# Substitutions in a nanobody against a ubiquitin-like protein

The target was a metazoan ubiquitin-like protein. Its site was a largely hydrophobic patch of strands, bordered by loops and charged side chains.

Target sequence: MRSRNIPTNKINLRLILVSGKTKEFLFRPSDSAGDIAQTVFEKWPEDWAEEAVAKAENLRLIYQGRFLQSNVTLRALGLPFGKTTVMHLVLRENLPEPNSQDQRQKSEGGRCSCCSASCCIL

Starting nanobody: QVQLQESGGGLVQAGGSLRLSCAASGSSISDHLVGWYRQAPGKQRELLASISADGITLYADSVKDRFTISRDNAKNTVYLQINSLKPEDTAVYYCNSLASRLSDGDYIYWGQGTQVTVSS

Structure prediction before any mutation:
Amino acid sequence: MRSRNIPTNKINLRLILVSGKTKEFLFRPSDSAGDIAQTVFEKWPEDWAEEAVAKAENLRLIYQGRFLQSNVTLRALGLPFGKTTVMHLVLRENLPEPNSQDQRQKSEGGRCSCCSASCCIL
Amino acid sequence: QVQLQESGGGLVQAGGSLRLSCAASGSSISDHLVGWYRQAPGKQRELLASISADGITLYADSVKDRFTISRDNAKNTVYLQINSLKPEDTAVYYCNSLASRLSDGDYIYWGQGTQVTVSS
């Protein structure tokens, strides 16, 4: 009977921690895995207090045994409306290395552009 | 590092039962989340059951009344009892294991799988 209370335009996710604690959240199909992680971080359940993380980026979603990239939407997964979908939520201890360098080294002239190889090009 | 090996698959007639084992080596999985999955040819992998470090279980609705997951931490092993088997249960069955916190990046330990074939 869990689906009786689920709006027909929302997706109900049951998130399960490695400890087995669970909580259900409603999302829109347009919400991405990153949006979900942010929402769960901001609305962290009280009974999850001992497992809290420092940043939303410490949270990763697993669906059908696969990590979801942060930009993947629930619509892209084709999840049913009006039903509960189970996902595991795992807590990353260390954040991954940043995937980009500071681009203010400027492909354009502006701050520190010079002919010297020792210029602040970094 | 954790290495997982599934066993217990095989050929069985409809209505039969099997007990699948997911034996871990290298490190303990007593504080891991362990899941059982299956994948039939041409189908997406699906979660069947999982068991938390504290023994809390979850089952997919499709198998809830027929499958039972359990763990024996002394043997570093997780089991899936699969009963009342039907031809549609034919698949490769996999276990995976996930530490309570990811310390070295996003990593899930997978076994190689065990084939279950259910004849009518």
């Amino acid at each position: 009977m869990r689906s009786r209370n689920i709006p027909t335009n929302k997706i109900n996710l049951r998130l399960i921690l490695v400890s087995g604690k669970t909580k259900e959240f409603l999302f829109r199909p347009s919400d991405s895995a990153g949006d979900i992680a942010q929402t769960v971080f901001e609305k962290w359940p009280e009974d999850w207090a001992e497992e809290a993380v420092a940043k939303a980026e410490n949270l990763r979603l697993i669906y059908q045994g696969r990590f979801l990239q942060s930009n993947v939407t629930l619509r892209a997964l084709g999840l049913p409306f009006g039903k509960t979908t189970v996902m595991h939520l795992v807590l990353r201890e260390n954040l991954p290395e940043p995937n980009s360098q500071d681009q203010r080294q400027k492909s354009e002239g502006g701050r520190c552009s010079c002919c010297s190889a020792s210029c602040c090009i970094l | 590092q954790v290495q997982l090996q599934e066993s217990g698959g095989g050929l069985v007639q409809a209505g039969g039962s099997l007990r699948l084992s997911c034996a871990a080596s290298g490190s303990s999985i007593s504080d891991h989340l362990v899941g059982w999955y299956r994948q039939a040819p041409g189908k997406q992998r699906e979660l069947l059951a999982s068991i938390s470090a504290d023994g809390i279980t979850l089952y997919a609705d499709s198998v809830k009344d027929r499958f039972t997951i359990s763990r024996d931490n002394a043997k570093n092993t997780v089991y899936l009892q699969i009963n009342s088997l039907k031809p549609e249960d034919t698949a490769v069955y996999y276990c995976n294991s996930l530490a309570s916190r990811l310390s070295d990046g996003d990593y899930i330990y997978w076994g190689q799988g065990t084939q279950v074939t259910v004849s009518s």

All structures and outcomes here were computed, and none was measured in an assay. Numbering runs sequentially along each chain, without an antibody scheme.

Initially, the binder's CDR3 covered target I62, F67 and V90, its CDR2 lay by target I16, S19 and G20, and its framework met target Q64 through R66. Each mutant was built on the incumbent, the best design up to that point.

## H32L and I56L

With H32L and I56L, the binder was expected to bind more tightly, and both were carried forward. Their own contacts hardly changed: CDR1 position 32 grazed target V18, and CDR2 position 56 rested on target G20. Any benefit may have been indirect, as binder L98 gained target H88 and binder S100 formed a backbone hydrogen bond with target L91.

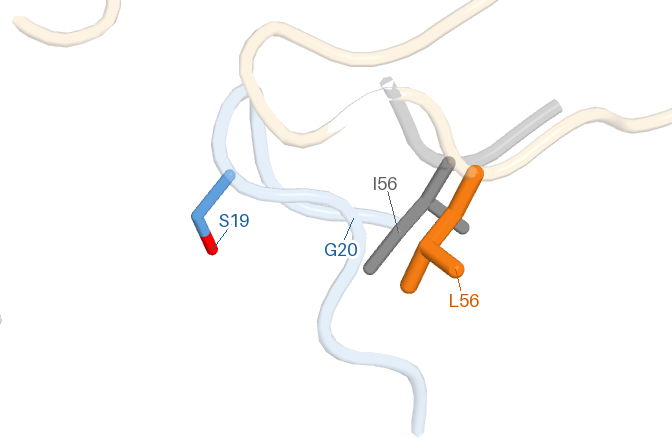
I56L beside target S19 and G20, with the old side chain gray, the new one orange and target residues blue. Dashes in these pictures mark polar contacts in a single prediction; only those that persist from model to model count as bonds in the text.

## A53L and L98H

When A53L and L98H were introduced, the predicted complex was far weaker. In CDR2, L53 added packing on target V18. In CDR3, however, H98 kept only target I62, losing H88 and V90, and binder S100 lost its backbone bond. A polar imidazole probably suited this hydrophobic surface poorly.

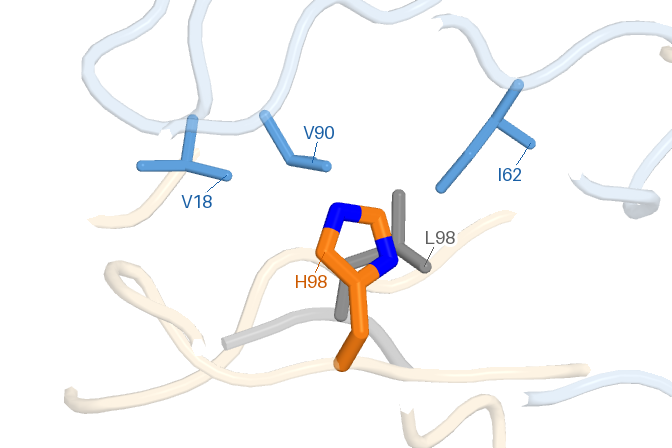
L98H near target V18, I62 and V90, with the old binder laid onto the new pose.

## D54E and D106N

Relative to the incumbent, D54E and D106N made a poorer predicted binder. CDR2 position 54 still only brushed target S19. Neutralizing CDR3 position 106 removed its salt bridge with target R60 and most of its contact with F67, and the pose shifted. The charge may have helped position the loop.

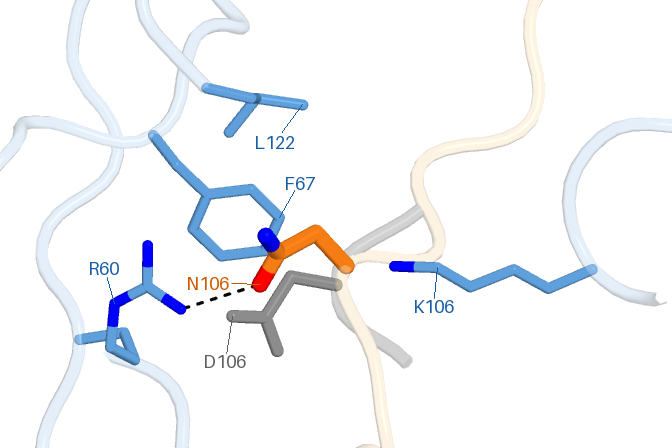
D106N near target R60 and F67, with the old binder laid onto the new pose.

## S52H and L102H

S52H and L102H made the modelled binding much worse. In CDR2, H52 traded a hydrogen bond to the target S19 backbone for packing on I16 and G20. In CDR3, L102 had packed against target F67 and V90 while pairing its backbone with L91 and E93; histidine merely rested on L91. Either loss could have mattered.

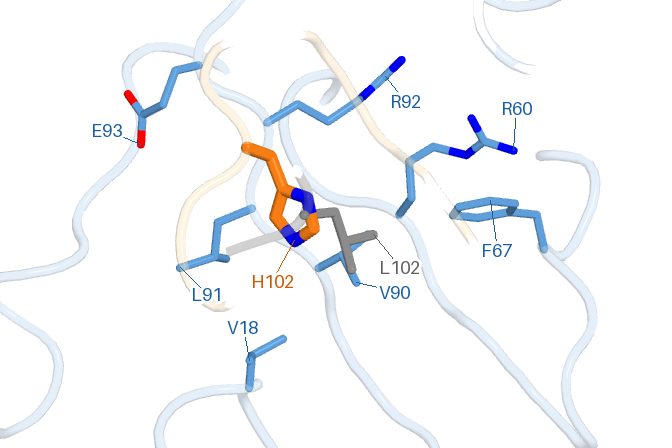
L102H among target F67, V90, L91 and E93.

## S52L and I108W

With S52L and I108W, the binder was expected to bind far less tightly, and no reliable pose emerged. Leucine lacked the hydroxyl that binder S52 had offered target S19, and tryptophan may have been too bulky for CDR3 position 108, against target I62 and F67. Without a pose, both explanations remained tentative.

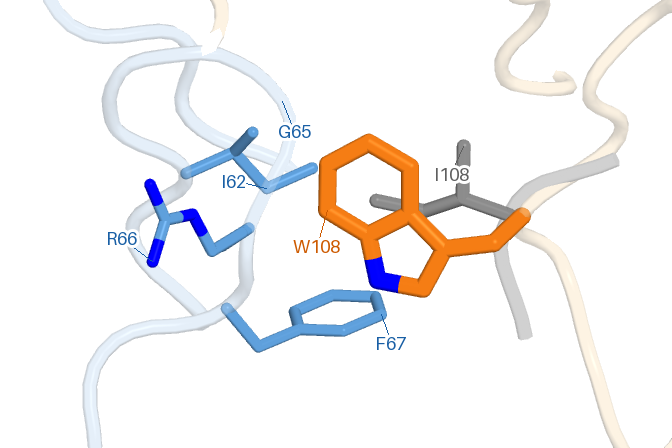
I108W laid onto the earlier design's pose, near target I62, G65, R66 and F67.

## S100A and I108F

When S100A and I108F were introduced, the computed complex was much weaker. F108 spread onto target G65 and R66, but binder D106 lost target R60 and F67. A100 stayed on target V18 without the backbone bond to L91. The aromatic ring may have displaced the rest of CDR3.

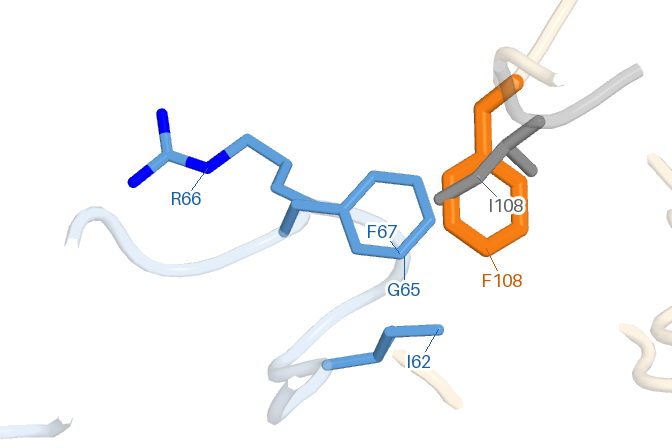
I108F against target I62, G65, R66 and F67.

## L32Y and L102N

L32Y and L102N made a far poorer predicted binder than the incumbent. Y32 stayed at the margin of target V18, while N102 held no stable target contact. As with histidine, a polar side chain seemed unable to anchor the loop on target F67 and V90.

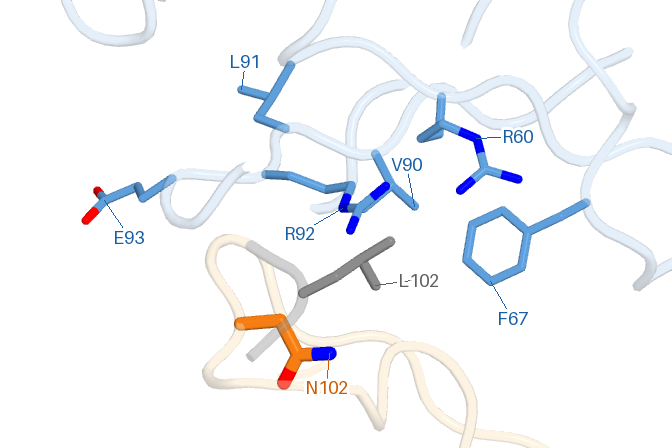
L102N near target F67, V90, L91 and E93.

## N96Q and S103N

The CDR3 substitutions N96Q and S103N worsened predicted binding. Q96 gained a hydrogen bond to the target G65 backbone, and binder R101 gained one to that of target A52. N103 lost only a faint contact with target E93. The contacts did not explain the decline.

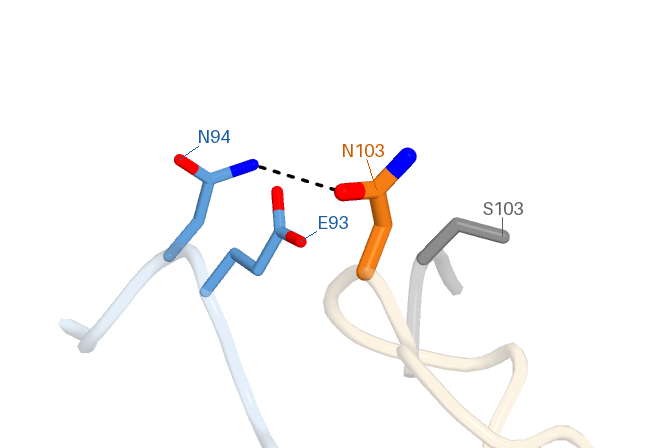
S103N beside target E93 and N94.

## D54S, S100A and L102I

With D54S, S100A and L102I, tighter binding was expected, and this mutant became the incumbent. S54 hydrogen-bonded to the target S19 backbone, which aspartate had only brushed. I102 kept leucine's hydrophobic contacts and backbone pairing, and added packing on target R92. A100 retained the bond to target L91, so alanine itself did not preclude it. The credit could not be divided among the three.

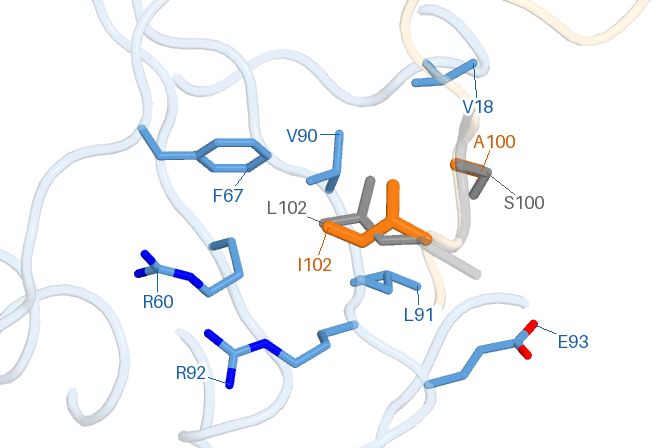
L102I and S100A near target V18, F67, V90, L91 and R92.

## L56I and Y107G

When L56I and Y107G were introduced, the predicted complex was about as tight, and the incumbent stayed. I56 sat on target G20 as leucine had, and CDR3 position 107 gave up only a marginal contact with target F67. Binder D106 lost its salt bridge to target R60, suggesting that this bridge alone was not decisive.

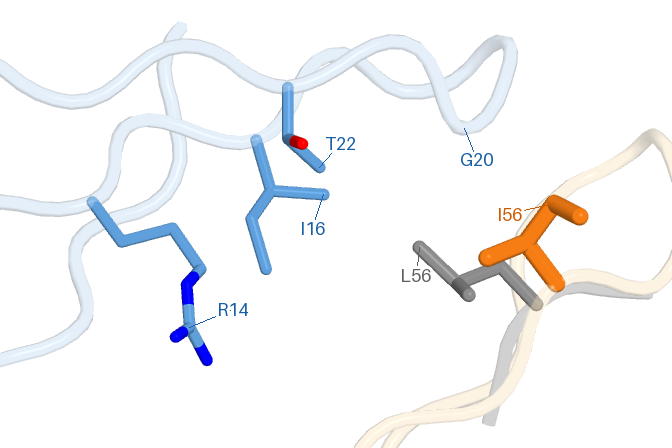
L56I near target R14, I16, G20 and T22.

## L98V and D106F

Relative to the incumbent, L98V and D106F made a much poorer predicted binder. V98 exchanged target H88 for F67 and V90, while F106 replaced salt bridges to target R60 and R92 with packing. The pose shifted, binder I102 left target F67, and binder A100 lost its backbone bond. The new packing apparently did not repay the disruption.

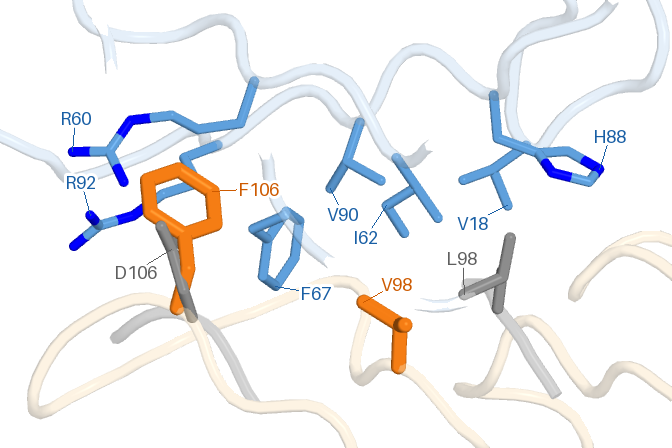
D106F and L98V among target R60, I62, F67, H88, V90 and R92.

## L32Y, L56T and I108V

L32Y, L56T and I108V weakened the modelled binding. Y32 again only grazed target V18, T56 drew away from target G20, and V108 kept target F67 but lost I62. Valine may have been too short to span both, though it was not tested alone.

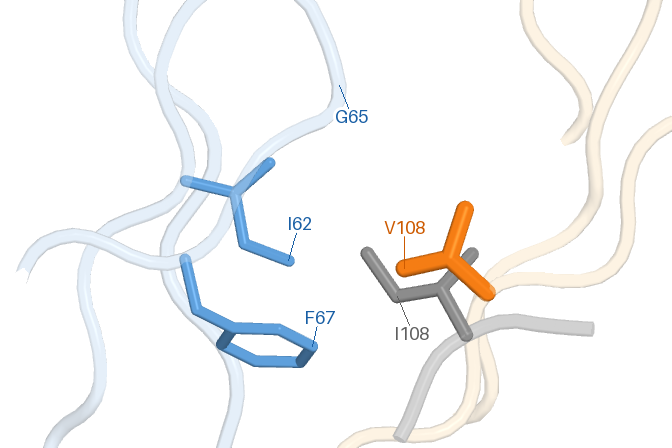
I108V near target I62, G65 and F67.

## A53W and D106F

With A53W and D106F, the binder was expected to bind far less tightly. W53 packed on target V18 but lost alanine's backbone hydrogen bond to it. F106 again traded salt bridges for packing, the pose moved, and binder A100 left target V18 and L91. Every mutant that replaced D106 had shifted, suggesting that aspartate helped set the pose.

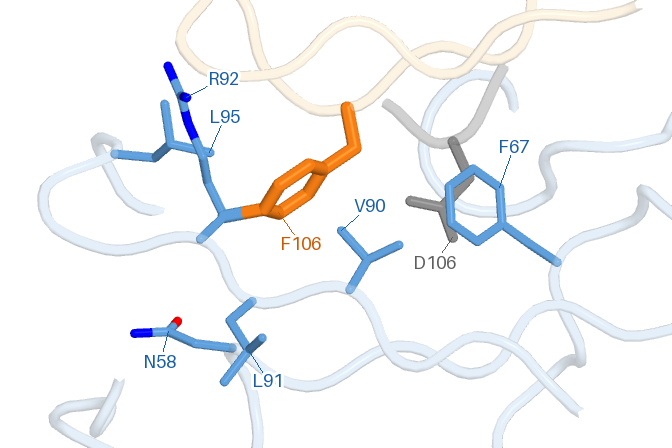
D106F near target F67, V90 and R92, with the old binder laid onto the new pose.

## L56K and L58D

When L56K and L58D were introduced, the predicted complex was tighter, and both were kept. In CDR2, D58 left target V86 but stayed on I16 and formed a salt bridge with R14, a plausible source of the gain. K56 still rested on target G20. Binder L47 picked up target V86, while binder S50 lost its hydrogen bond to target H88.

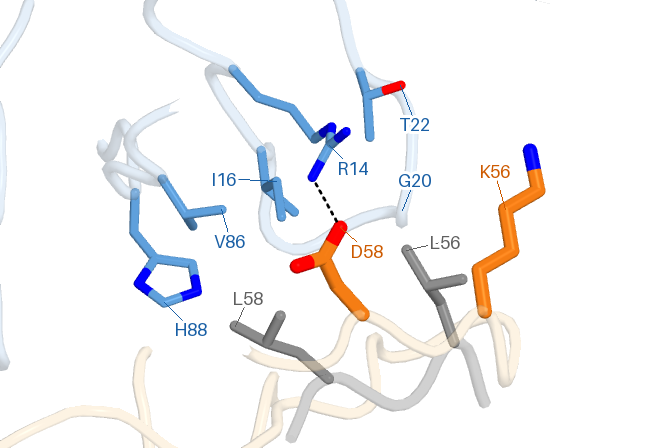
L58D and L56K near target R14, I16, G20 and V86.

## A100L and S103T

A100L and S103T made a predicted binder roughly equivalent to the incumbent, and neither was retained. L100 kept target V18 and the backbone bond while adding packing on E51 and L91, and T103 settled against target E93. These positions apparently had room for larger side chains but little to gain from them.

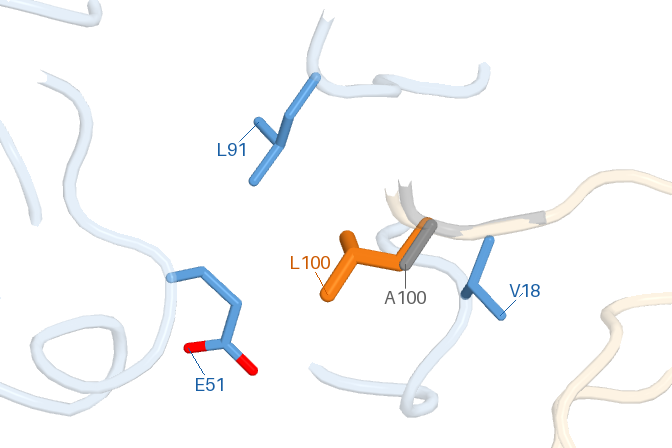
A100L beside target V18, E51 and L91.

## The final design and what the predictions favored

The best design carried H32L, D54S, I56K, L58D, S100A and L102I. It was predicted to bind far better than the starting nanobody, with a confidently modelled interface.

Final nanobody: QVQLQESGGGLVQAGGSLRLSCAASGSSISDLLVGWYRQAPGKQRELLASISASGKTDYADSVKDRFTISRDNAKNTVYLQINSLKPEDTAVYYCNSLAARISDGDYIYWGQGTQVTVSS

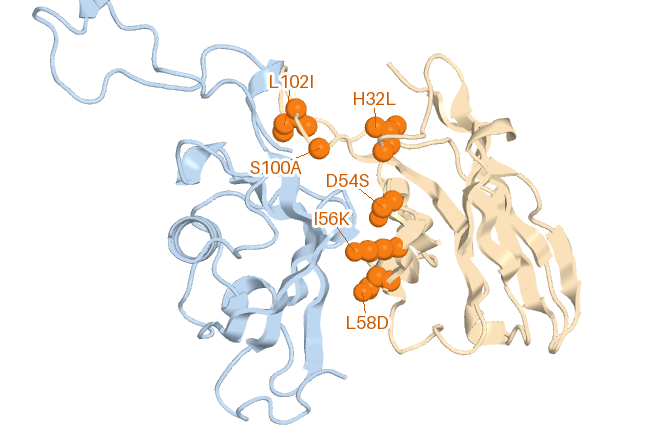
The final complex, with the target pale blue, the binder pale orange and side chains that differ from the start as orange spheres.

Because substitutions always came in groups, preferences at single positions remained inferences. The predictions favored aliphatic CDR3 side chains on the hydrophobic patch: leucine at 98 against target I62 and H88, isoleucine or leucine at 102 against F67 and V90, and isoleucine at 108 against I62 and F67. They also favored preserving backbone pairing from binder positions 100 and 102 to target L91 and E93.

Around that core, they favored aspartates at binder positions 106 and 58, facing target R60 and R14, and small CDR2 residues (S52, A53 and S54) along target V18 and S19. Binder positions 56 and 100 accepted several side chains. The changes to avoid were those seen in the poorer predicted binders: polar residues at 98 or 102, valine at 98 or 108, aromatics at 108, bulk at 52 or 53, and replacement of D106.